# Mutations in an antibody Fv designed against an Embleya RelE/ParE family toxin

The target was a type II toxin-antitoxin system RelE/ParE family toxin from Embleya.

Target sequence: MARYRVQFTDSAENNIAKLPATRQRQIKSAADSALGSDPYGNGSSSVRGNRDRRDVTLANAILTYEVSPNVVVVTVVQVVAPFG

Starting Fv, numbered sequentially along each chain: VH: EVQLVESGGGLVQPGGSLRLSCAASGFTLSSSVMNWVRQAPGKGLEWVGEINNILGVITTHYAESVKGRFTISRDDSKNSLYLQMNSLKTEDTAVYYCARRTLTIINGQFRASTFDPWGQGTTVTVSS VL: DIVMTQTPLSLSVTPGQPASISCKSSQSYESDIFERFINWVLQKPGQSPQRLIYELSKRASGVPDRFSGSGSGTDFTLKISRVEAEDVGVYYCMQTLQGTTFGQGTKLEIK

Here is the predicted structure of the unmutated complex.
């Protein structure tokens, strides 16, 4: 299985851009590493029974993302950092 | 025993400044998310702001009503939290509470995100 | 900013009867993660606020089991199955996911 390409929607990028630069790097690095390697792992949960729409906590942030296995892409659609 | 004790309240004129203190005991303040919450006479609770340390990054956040006028800081050597209030308005009249936001992460998930403990409060009156 | 709207703002209840307080958020999330950041706080007369319910439905230590929290999406509810005299005070819902905001408060009185 090839490594997943991790991308962010404009909305998710906007969520991240509000954070300090160090936090932005921490979140993007964690997403690339964890979701790129295993988008169904990392303690992630399905959203309302949809296996390919998931939530995960990485780098003290909550990421909501969609998995497109046919094209081997993960798309992060929302990032929430409750503590910055 | 975990405790928070606020001090520094008083009477101040509009446009003036005041600094509130919150002394913590029974836990290390710098490893916690700390908050200020206020309550105007006869009114409900209003969040003022927070200071935290997440993965080595210190951040503060403020309610829109106080942004640019209030500053939250801490002094780790005194285990104390501060609220610097500038350009005070009569609408800032309230009892000011400090509170610890408890956080636990279990199995990679946020748990127990709540305010505990709360201090007893200190009263700020902004009046001509 | 997320606005939390409580109804009713005042509630007068005969002892032994149930009570229900509604809290609605101005923002919705497509998962149950937001629900974990829904809390209820009680302020008894003359006292500082104290935690009551956290993570949507978990009771704080010492809170009787007649208190329960529930909800999903934008709609959250605190229920008291049988109100007692000691339950008087002001109940606030709050969210801690994006900043912190409180509802307006619901004053509970005994009829």
């Amino acid at each position: 299985m090839a490594r997943y390409r991790v991308q962010f929607t404009d909305s998710a990028e906007n969520n991240i851009a509000k954070l300090p630069a160090t936090r932005q790097r921490q979140i993007k690095s964690a997403a690339d590493s964890a979701l790129g390697s295993d988008p169904y792992g990392n303690g992630s949960s399905s959203v309302r029974g949809n296996r390919d729409r998931r939530d995960v906590t990485l780098a003290n942030a909550i990421l909501t993302y969609e998995v497109s296995p046919n094209v081997v892409v993960v798309t992060v659609v929302q990032v929430v950092a409750p503590f910055g | 025993e975990v405790q928070l004790v606020e001090s520094g309240g008083g009477l101040v004129q509009p446009g003036g400044s005041l600094r509130l203190s919150c002394a913590a005991s029974g836990f290390t303040l710098s490893s916690s998310v700390m908050n200020w919450v206020r309550q105007a006479p006869g009114k409900g609770l209003e969040w003022v702001g927070e200071i935290n340390n997440i993965l080595g990054v210190i951040t503060t956040h403020y309610a829109e009503s106080v942004k640019g006028r209030f500053t939250i800081s801490r002094d780790d050597s005194k285990n104390s939290l501060y609220l610097q209030m500038n350009s005070l308005k009569t609408e800032d009249t309230a009892v000011y509470y400090c509170a610890r936001r408890t956080l636990t992460i279990i199995n990679g998930q946020f748990r127990a995100s709540t305010f505990d403990p709360w201090g007893q409060g200190t009263t700020v009156t902004v009046s001509s | 900013d997320i606005v939390m709207t409580q109804t009713p703002l005042s509630l007068s209840v005969t002892p032994g009867q149930p009570a229900s307080i509604s809290c609605k958020s101005s923002q919705s999330y497509e998962s149950d993660i937001f629900e974990r950041f829904i809390n209820w706080v009680l302020q008894k007369p003359g006292q500082s606020p104290q935690r009551l319910i956290y993570e949507l439905s978990k009771r704080a230590s010492g809170v009787p089991d007649r208190f329960s929290g529930s909800g999903s999406g934008t709609d959250f509810t605190l229920k008291i199955s049988r109100v007692e005299a000691e339950d008087v005070g002001v109940y606030y819902c709050m969210q801690t996911l994006q900043g912190t905001t409180f509802g307006q408060g619901t004053k509970l009185e005994i009829k």

All structures and binding effects were computed predictions, and none was measured.

## Heavy-chain CDR-H2 and CDR-H3

With heavy-chain I54Y in place, predicted binding stayed about level with the starting design. This CDR-H2 isoleucine had rested against target R23, N60 and F83. Tyrosine gave up F83 and reached target Q26 and A59, while neighbouring heavy-chain L55 lost its backbone hydrogen bond to Q26 and its packing against A59 and N60. The ring apparently redistributed contacts with little net gain, and the starting design remained the template for further mutation.

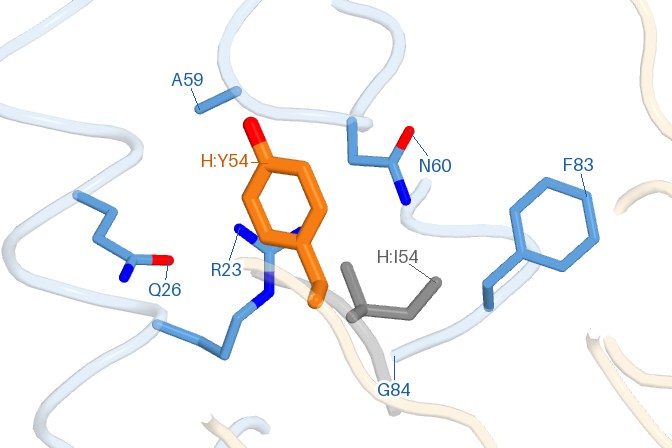
Heavy-chain I54Y, with the old side chain in gray, the new one in orange, and target R23, Q26, A59, N60, F83 and G84 in blue. These views use one predicted model apiece and draw its polar contacts as dashes; the discussion ignores those that don't recur across predictions.

According to the structural model, heavy-chain I105V greatly increased binding to the target. This CDR-H3 isoleucine had only grazed target N60, and valine made no stable contact. Nearby, however, heavy-chain Q109 gained hydrogen bonds to the backbone of target N42 and T57 and packed against G43, although CDR-H2 lost contacts with target T22, R23 and Q26. The smaller side chain may have let CDR-H3 settle more favorably. This variant became the template.

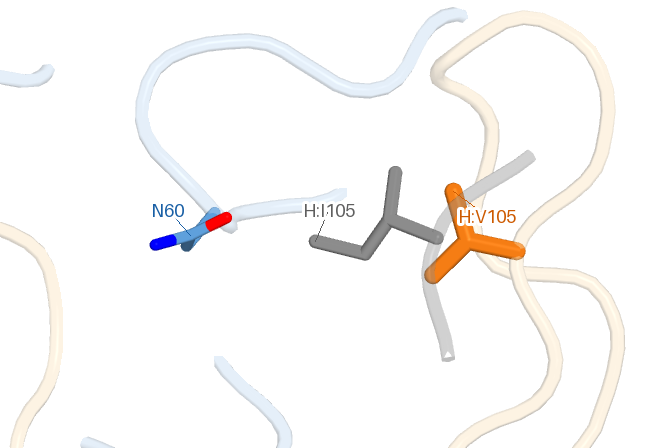
Heavy-chain I105V, shown with target N60.

Heavy-chain Q109I was predicted to render the Fv far less potent at binding than the template. Glutamine had hydrogen-bonded to the backbone of target N42 and to both the backbone and side chain of T57, while lying against G43. Isoleucine retained only packing against T57. Its side chain cannot form hydrogen bonds, which probably accounted for the loss.

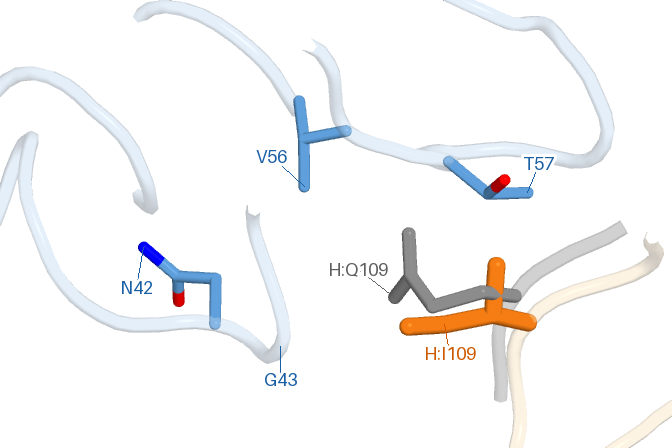
Heavy-chain Q109I, shown with target N42, G43, V56 and T57.

Relative to the template, heavy-chain Q109L made the Fv a much poorer predicted binder. Leucine touched target V56 and T57 but formed none of the glutamine's hydrogen bonds. New contacts elsewhere, with target F83, R23 and R48, did not compensate. The similar results for two differently shaped hydrophobic residues suggested that this site needed the polar amide, and Q109 was retained.

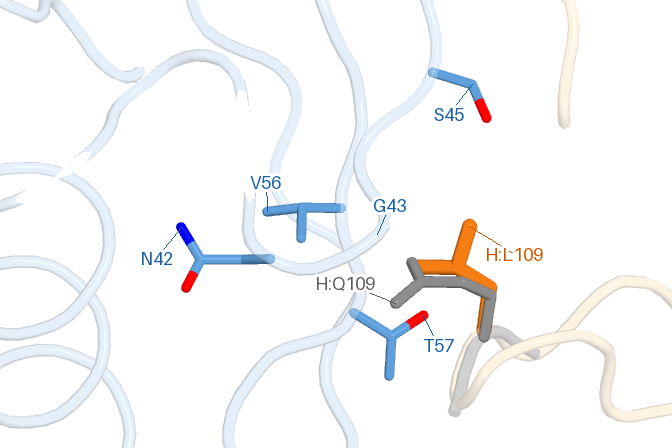
Heavy-chain Q109L beside target N42, G43, S45, V56 and T57.

## CDR-L1 and the heavy-chain loops

With light-chain S31R in place, computed binding fell. This CDR-L1 serine had hydrogen-bonded to target D55 and packed against T64. Arginine formed a salt bridge with D55, hydrogen-bonded to T64 and reached target V47. Despite these local gains, heavy-chain Q109 lost its contact with target G43 and its bond to the T57 side chain, and CDR-H2 contacts shifted. Accommodating the long side chain may have disturbed the wider interface, and serine was kept.

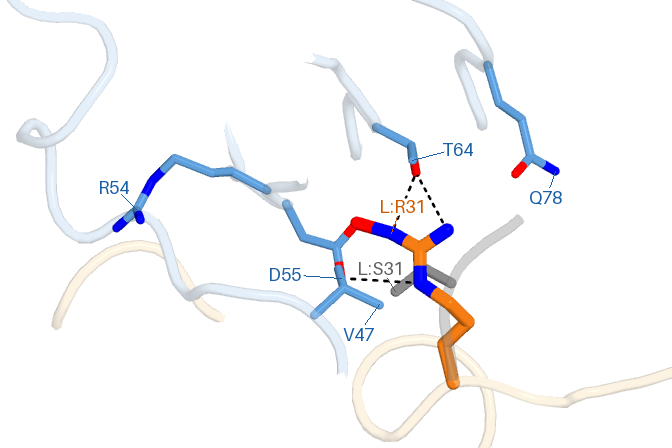
Light-chain S31R, shown with target V47, R54, D55, T64 and Q78.

In the structural model, heavy-chain L55E and A112G together increased binding. At position 55, leucine's packing against target A59 and N60 gave way to a hydrogen bond from glutamate to N60. Position 112 had no lasting target contact before or after. Light-chain F37 gained contact with target I62, while heavy-chain Q109 lost its bond to the target T57 side chain. Either a polar partner for N60 or a more flexible CDR-H3 could have helped, but the effects were not separated. Both mutations entered the template.

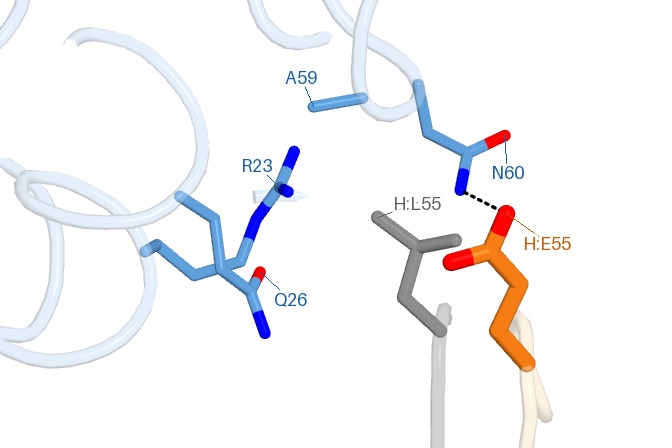
Heavy-chain L55E beside target R23, Q26, A59 and N60.

Light-chain E30Y was predicted to leave the Fv about as potent at binding as the template. Glutamate had formed a salt bridge with target R53 and backbone hydrogen bonds to R53 and Q78, and had packed against T64, V77 and Q78. Tyrosine kept that packing and the Q78 bond but simply lay against R53. The bond from heavy-chain E55 to target N60 also disappeared. The charge at light-chain position 30 thus seemed replaceable, but the mutation was not adopted.

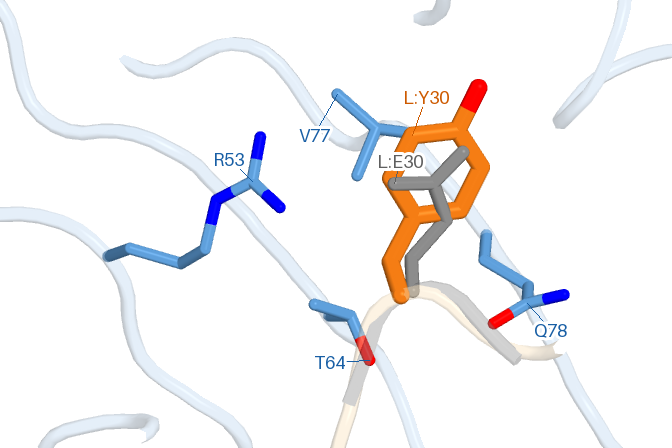
Light-chain E30Y, shown with target R53, T64, V77 and Q78.

Relative to the template, heavy-chain G112E with light-chain E30D gave a far poorer predicted binder. The shorter aspartate kept the salt bridge with target R53 and gained a backbone bond to R48, but no longer contacted T64, V77 or Q78. Heavy-chain E112 made no stable target contact, while nearby Q109 moved a hydrogen bond from the backbone of target N42 to that of G43. Lost light-chain packing, a reshaped CDR-H3 or both could have been responsible, and neither mutation was kept.

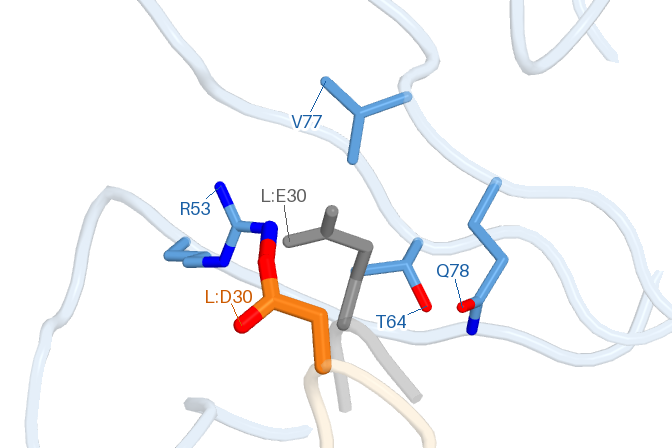
Light-chain E30D beside target R53, T64, V77 and Q78.

With light-chain S31R and L97Y in place, predicted binding fell sharply. This time arginine lost the serine's contacts with target D55 and T64 and lay near target R48, where the positive charges could repel. In CDR-L3, tyrosine kept the leucine's contact with target V80, added I62 and hydrogen-bonded to Q78, while light-chain E30 lost its backbone bonds to the target. S31R had been unfavorable on an earlier template, but the contribution of L97Y was unresolved. Both were discarded.

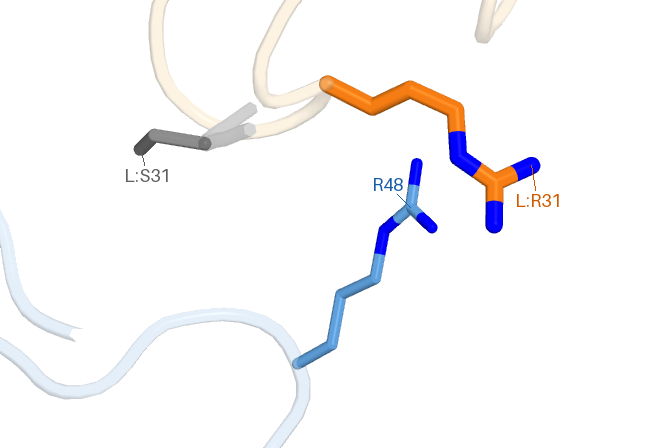
Light-chain S31R near target R48, with the old binder laid onto the new pose.

According to the structural model, heavy-chain T102S left binding essentially unaffected. Neither threonine nor serine engaged the target consistently from this CDR-H3 position. Heavy-chain H61 gained a hydrogen bond to the backbone of target F83, but with no evident benefit, and the template was unchanged.

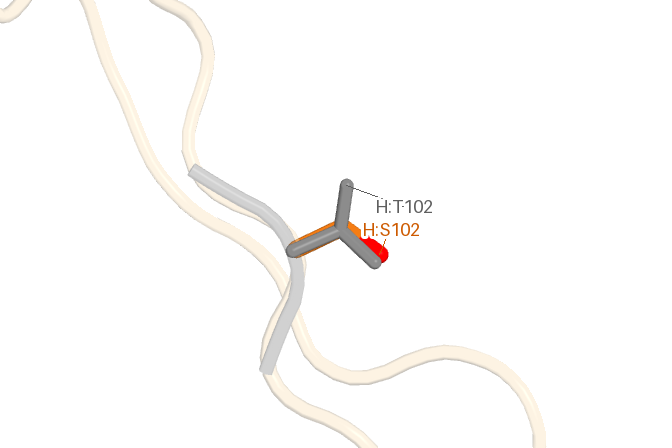
Heavy-chain T102S, with no target residue close enough to be drawn.

Heavy-chain R101Q with light-chain E30L was predicted to leave binding potency close to that of the template. Glutamine still packed against target F83 but lost the arginine's hydrogen bond to the backbone of P82, and heavy-chain F110 lost contact with F83. Leucine retained packing against target V77 and Q78 without any of the glutamate's polar bonds. Unless the mutations offset each other, neither original charge was essential. The pair was not carried forward.

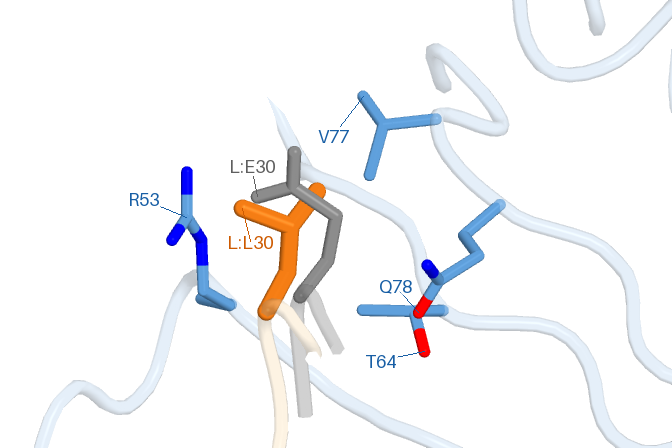
Light-chain E30L, shown with target R53, T64, V77 and Q78.

## CDR-H3 around target F83 and CDR-L1 around target D55

Compared with the template, heavy-chain F110L with light-chain D32P made the Fv a poorer predicted binder. Phenylalanine had spanned target T57, N60, I62, P82 and F83. Leucine preserved the backbone hydrogen bond to T57 but no longer reached N60 or F83. Proline removed a negative charge near target D55 and only brushed V47 and R48, while light-chain E30 lost its backbone bond to target R53. Reduced packing or a stiffer CDR-L1 may have outweighed any relief of repulsion, and the template stood.

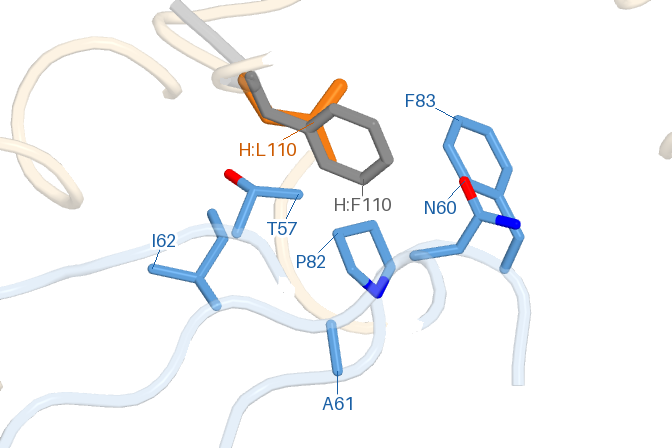
Heavy-chain F110L beside target T57, N60, A61, I62, P82 and F83.

With heavy-chain R101W and light-chain S28N in place, modelled binding dropped steeply. Tryptophan lay against target P82 and F83 without the arginine's hydrogen bond, and light-chain position 28 remained in marginal contact with target Q78. Light-chain Y29 lost target Q78 and V80, while light-chain F34 gained I62 and V80. Because the variant containing R101Q had tolerated losing the same bond, tryptophan's bulk or a rearranged CDR-L1 seemed a likelier cause. Neither mutation was retained.

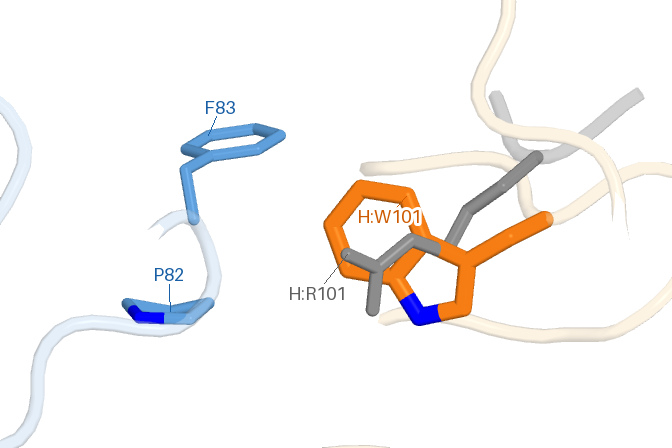
Heavy-chain R101W, shown with target P82 and F83.

In the structural model, heavy-chain F110Y had little effect on binding. Tyrosine reproduced all the phenylalanine's contacts and added a hydrogen bond to target N60. The shared six-membered ring appeared to supply what mattered here, and phenylalanine stayed in the template.

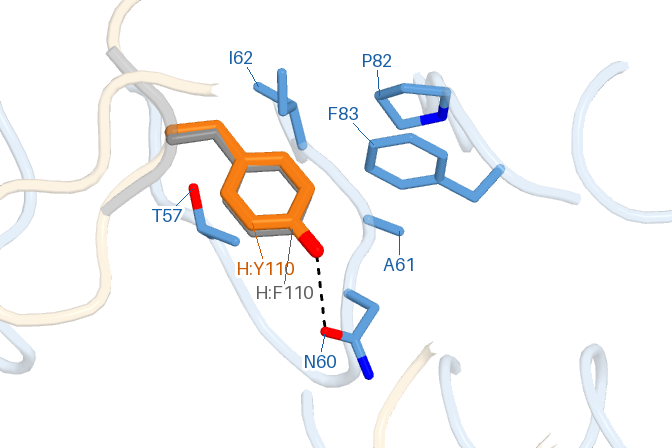
Heavy-chain F110Y, shown with target T57, N60, A61, I62, P82 and F83.

Light-chain S31H was predicted to render the Fv less potent at binding than the template. Histidine lost the serine's hydrogen bond to target D55 and made only glancing contact with V47, D55, T64 and Q78. Light-chain Q98 also lost its packing against target V80. Together with the arginine variants, this suggested that the site suited a small hydrogen-bonding residue, and serine was again kept.

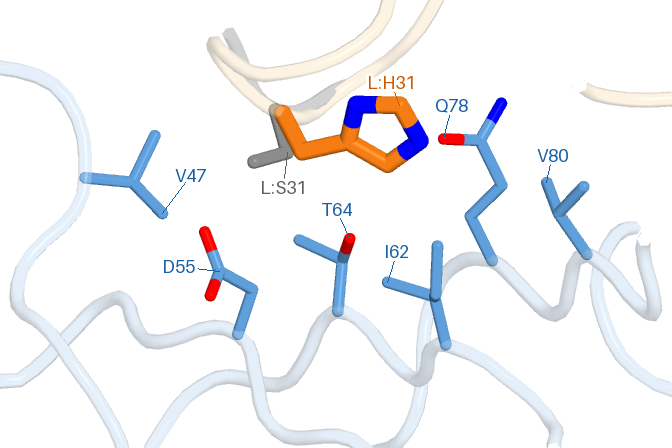
Light-chain S31H beside target V47, D55, I62, T64, Q78 and V80.

Relative to the template, heavy-chain L103P made the Fv a better predicted binder. Proline packed against target F83 as leucine had, and heavy-chain S113 now joined it there. Heavy-chain I54 moved from target F83 to G84, and light-chain Y29 gained a backbone hydrogen bond to target R48. Heavy-chain E55 lost its bond to target N60, and heavy-chain F110 its contact with target P82. Proline restricts the backbone and may have held CDR-H3 in a favorable shape. This variant became the template.

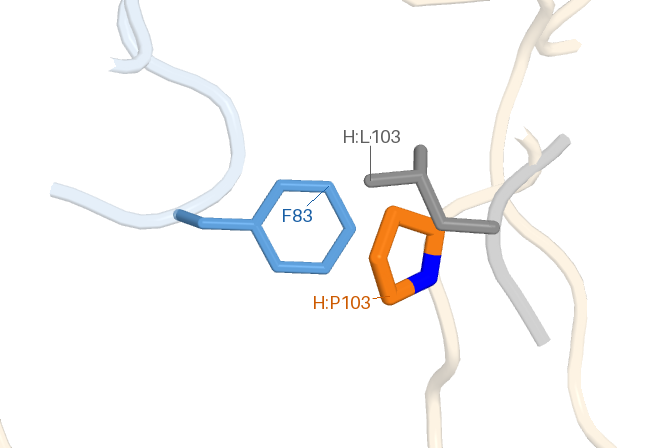
Heavy-chain L103P, shown with target F83.

With heavy-chain F110H in place, predicted binding fell. Histidine kept the backbone bond to target T57 and the packing against T57, N60, I62 and F83, and added a hydrogen bond to N60, so the contacts did not explain the decline. Its smaller, more polar ring may have covered this partly hydrophobic surface less well than phenylalanine or tyrosine. The mutation was not adopted.

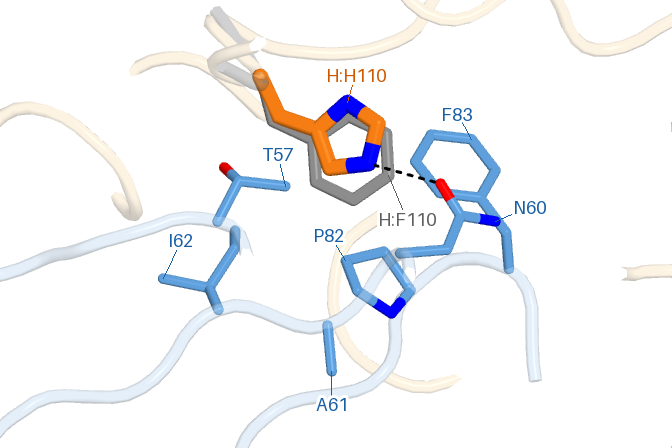
Heavy-chain F110H beside target T57, N60, A61, I62, P82 and F83.

## The whole interface

The best design carried heavy-chain L55E, L103P, I105V and A112G with an unchanged light chain. It was predicted to bind far better than the starting Fv, and its interface was modelled with confidence.

Final Fv: VH: EVQLVESGGGLVQPGGSLRLSCAASGFTLSSSVMNWVRQAPGKGLEWVGEINNIEGVITTHYAESVKGRFTISRDDSKNSLYLQMNSLKTEDTAVYYCARRTPTVINGQFRGSTFDPWGQGTTVTVSS VL: DIVMTQTPLSLSVTPGQPASISCKSSQSYESDIFERFINWVLQKPGQSPQRLIYELSKRASGVPDRFSGSGSGTDFTLKISRVEAEDVGVYYCMQTLQGTTFGQGTKLEIK

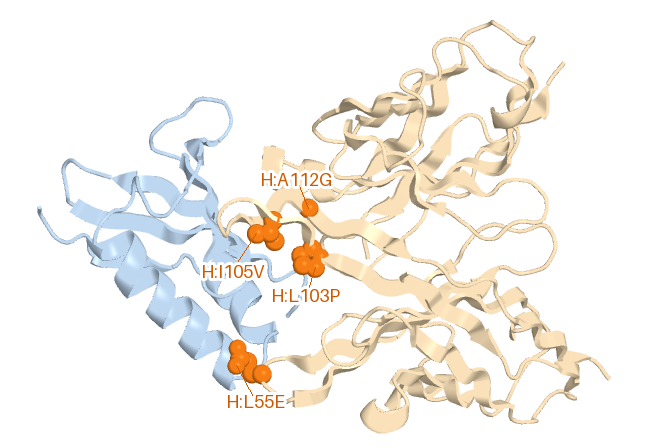
The final complex, with the target in pale blue, the binder in pale orange and side chains that differ from the start as orange spheres.

The predictions favored a binder that combined polar anchors with hydrophobic cover of target I62, V80, P82 and F83. In the heavy chain, they favored glutamine at 109, bonded to the backbone of target N42 and T57, and phenylalanine or tyrosine at 110. Heavy-chain V33, R101, P103 and S113 further enclosed target F83, and heavy-chain N52 bonded to its backbone. In the light chain, they favored a small serine at 31 facing target D55, with I33, F34, F37 and L97 supplying hydrophobic packing. Acidic light-chain D32 and E35 paired with target R48 in the final model, although their contributions were not isolated.

The gains traceable to single mutations came from valine at heavy-chain 105 and proline at 103, probably through the shape of CDR-H3, while heavy-chain E55 and G112 were favored as a pair. Heavy-chain 54 and 102 and light-chain 30 tolerated some change. The predictions argued against aliphatic replacements for heavy-chain Q109, histidine at heavy-chain 110 and bulky residues at light-chain 31. Less certainly, because each came with another mutation, they also disfavored heavy-chain R101W, F110L and G112E and light-chain S28N, E30D, D32P and L97Y.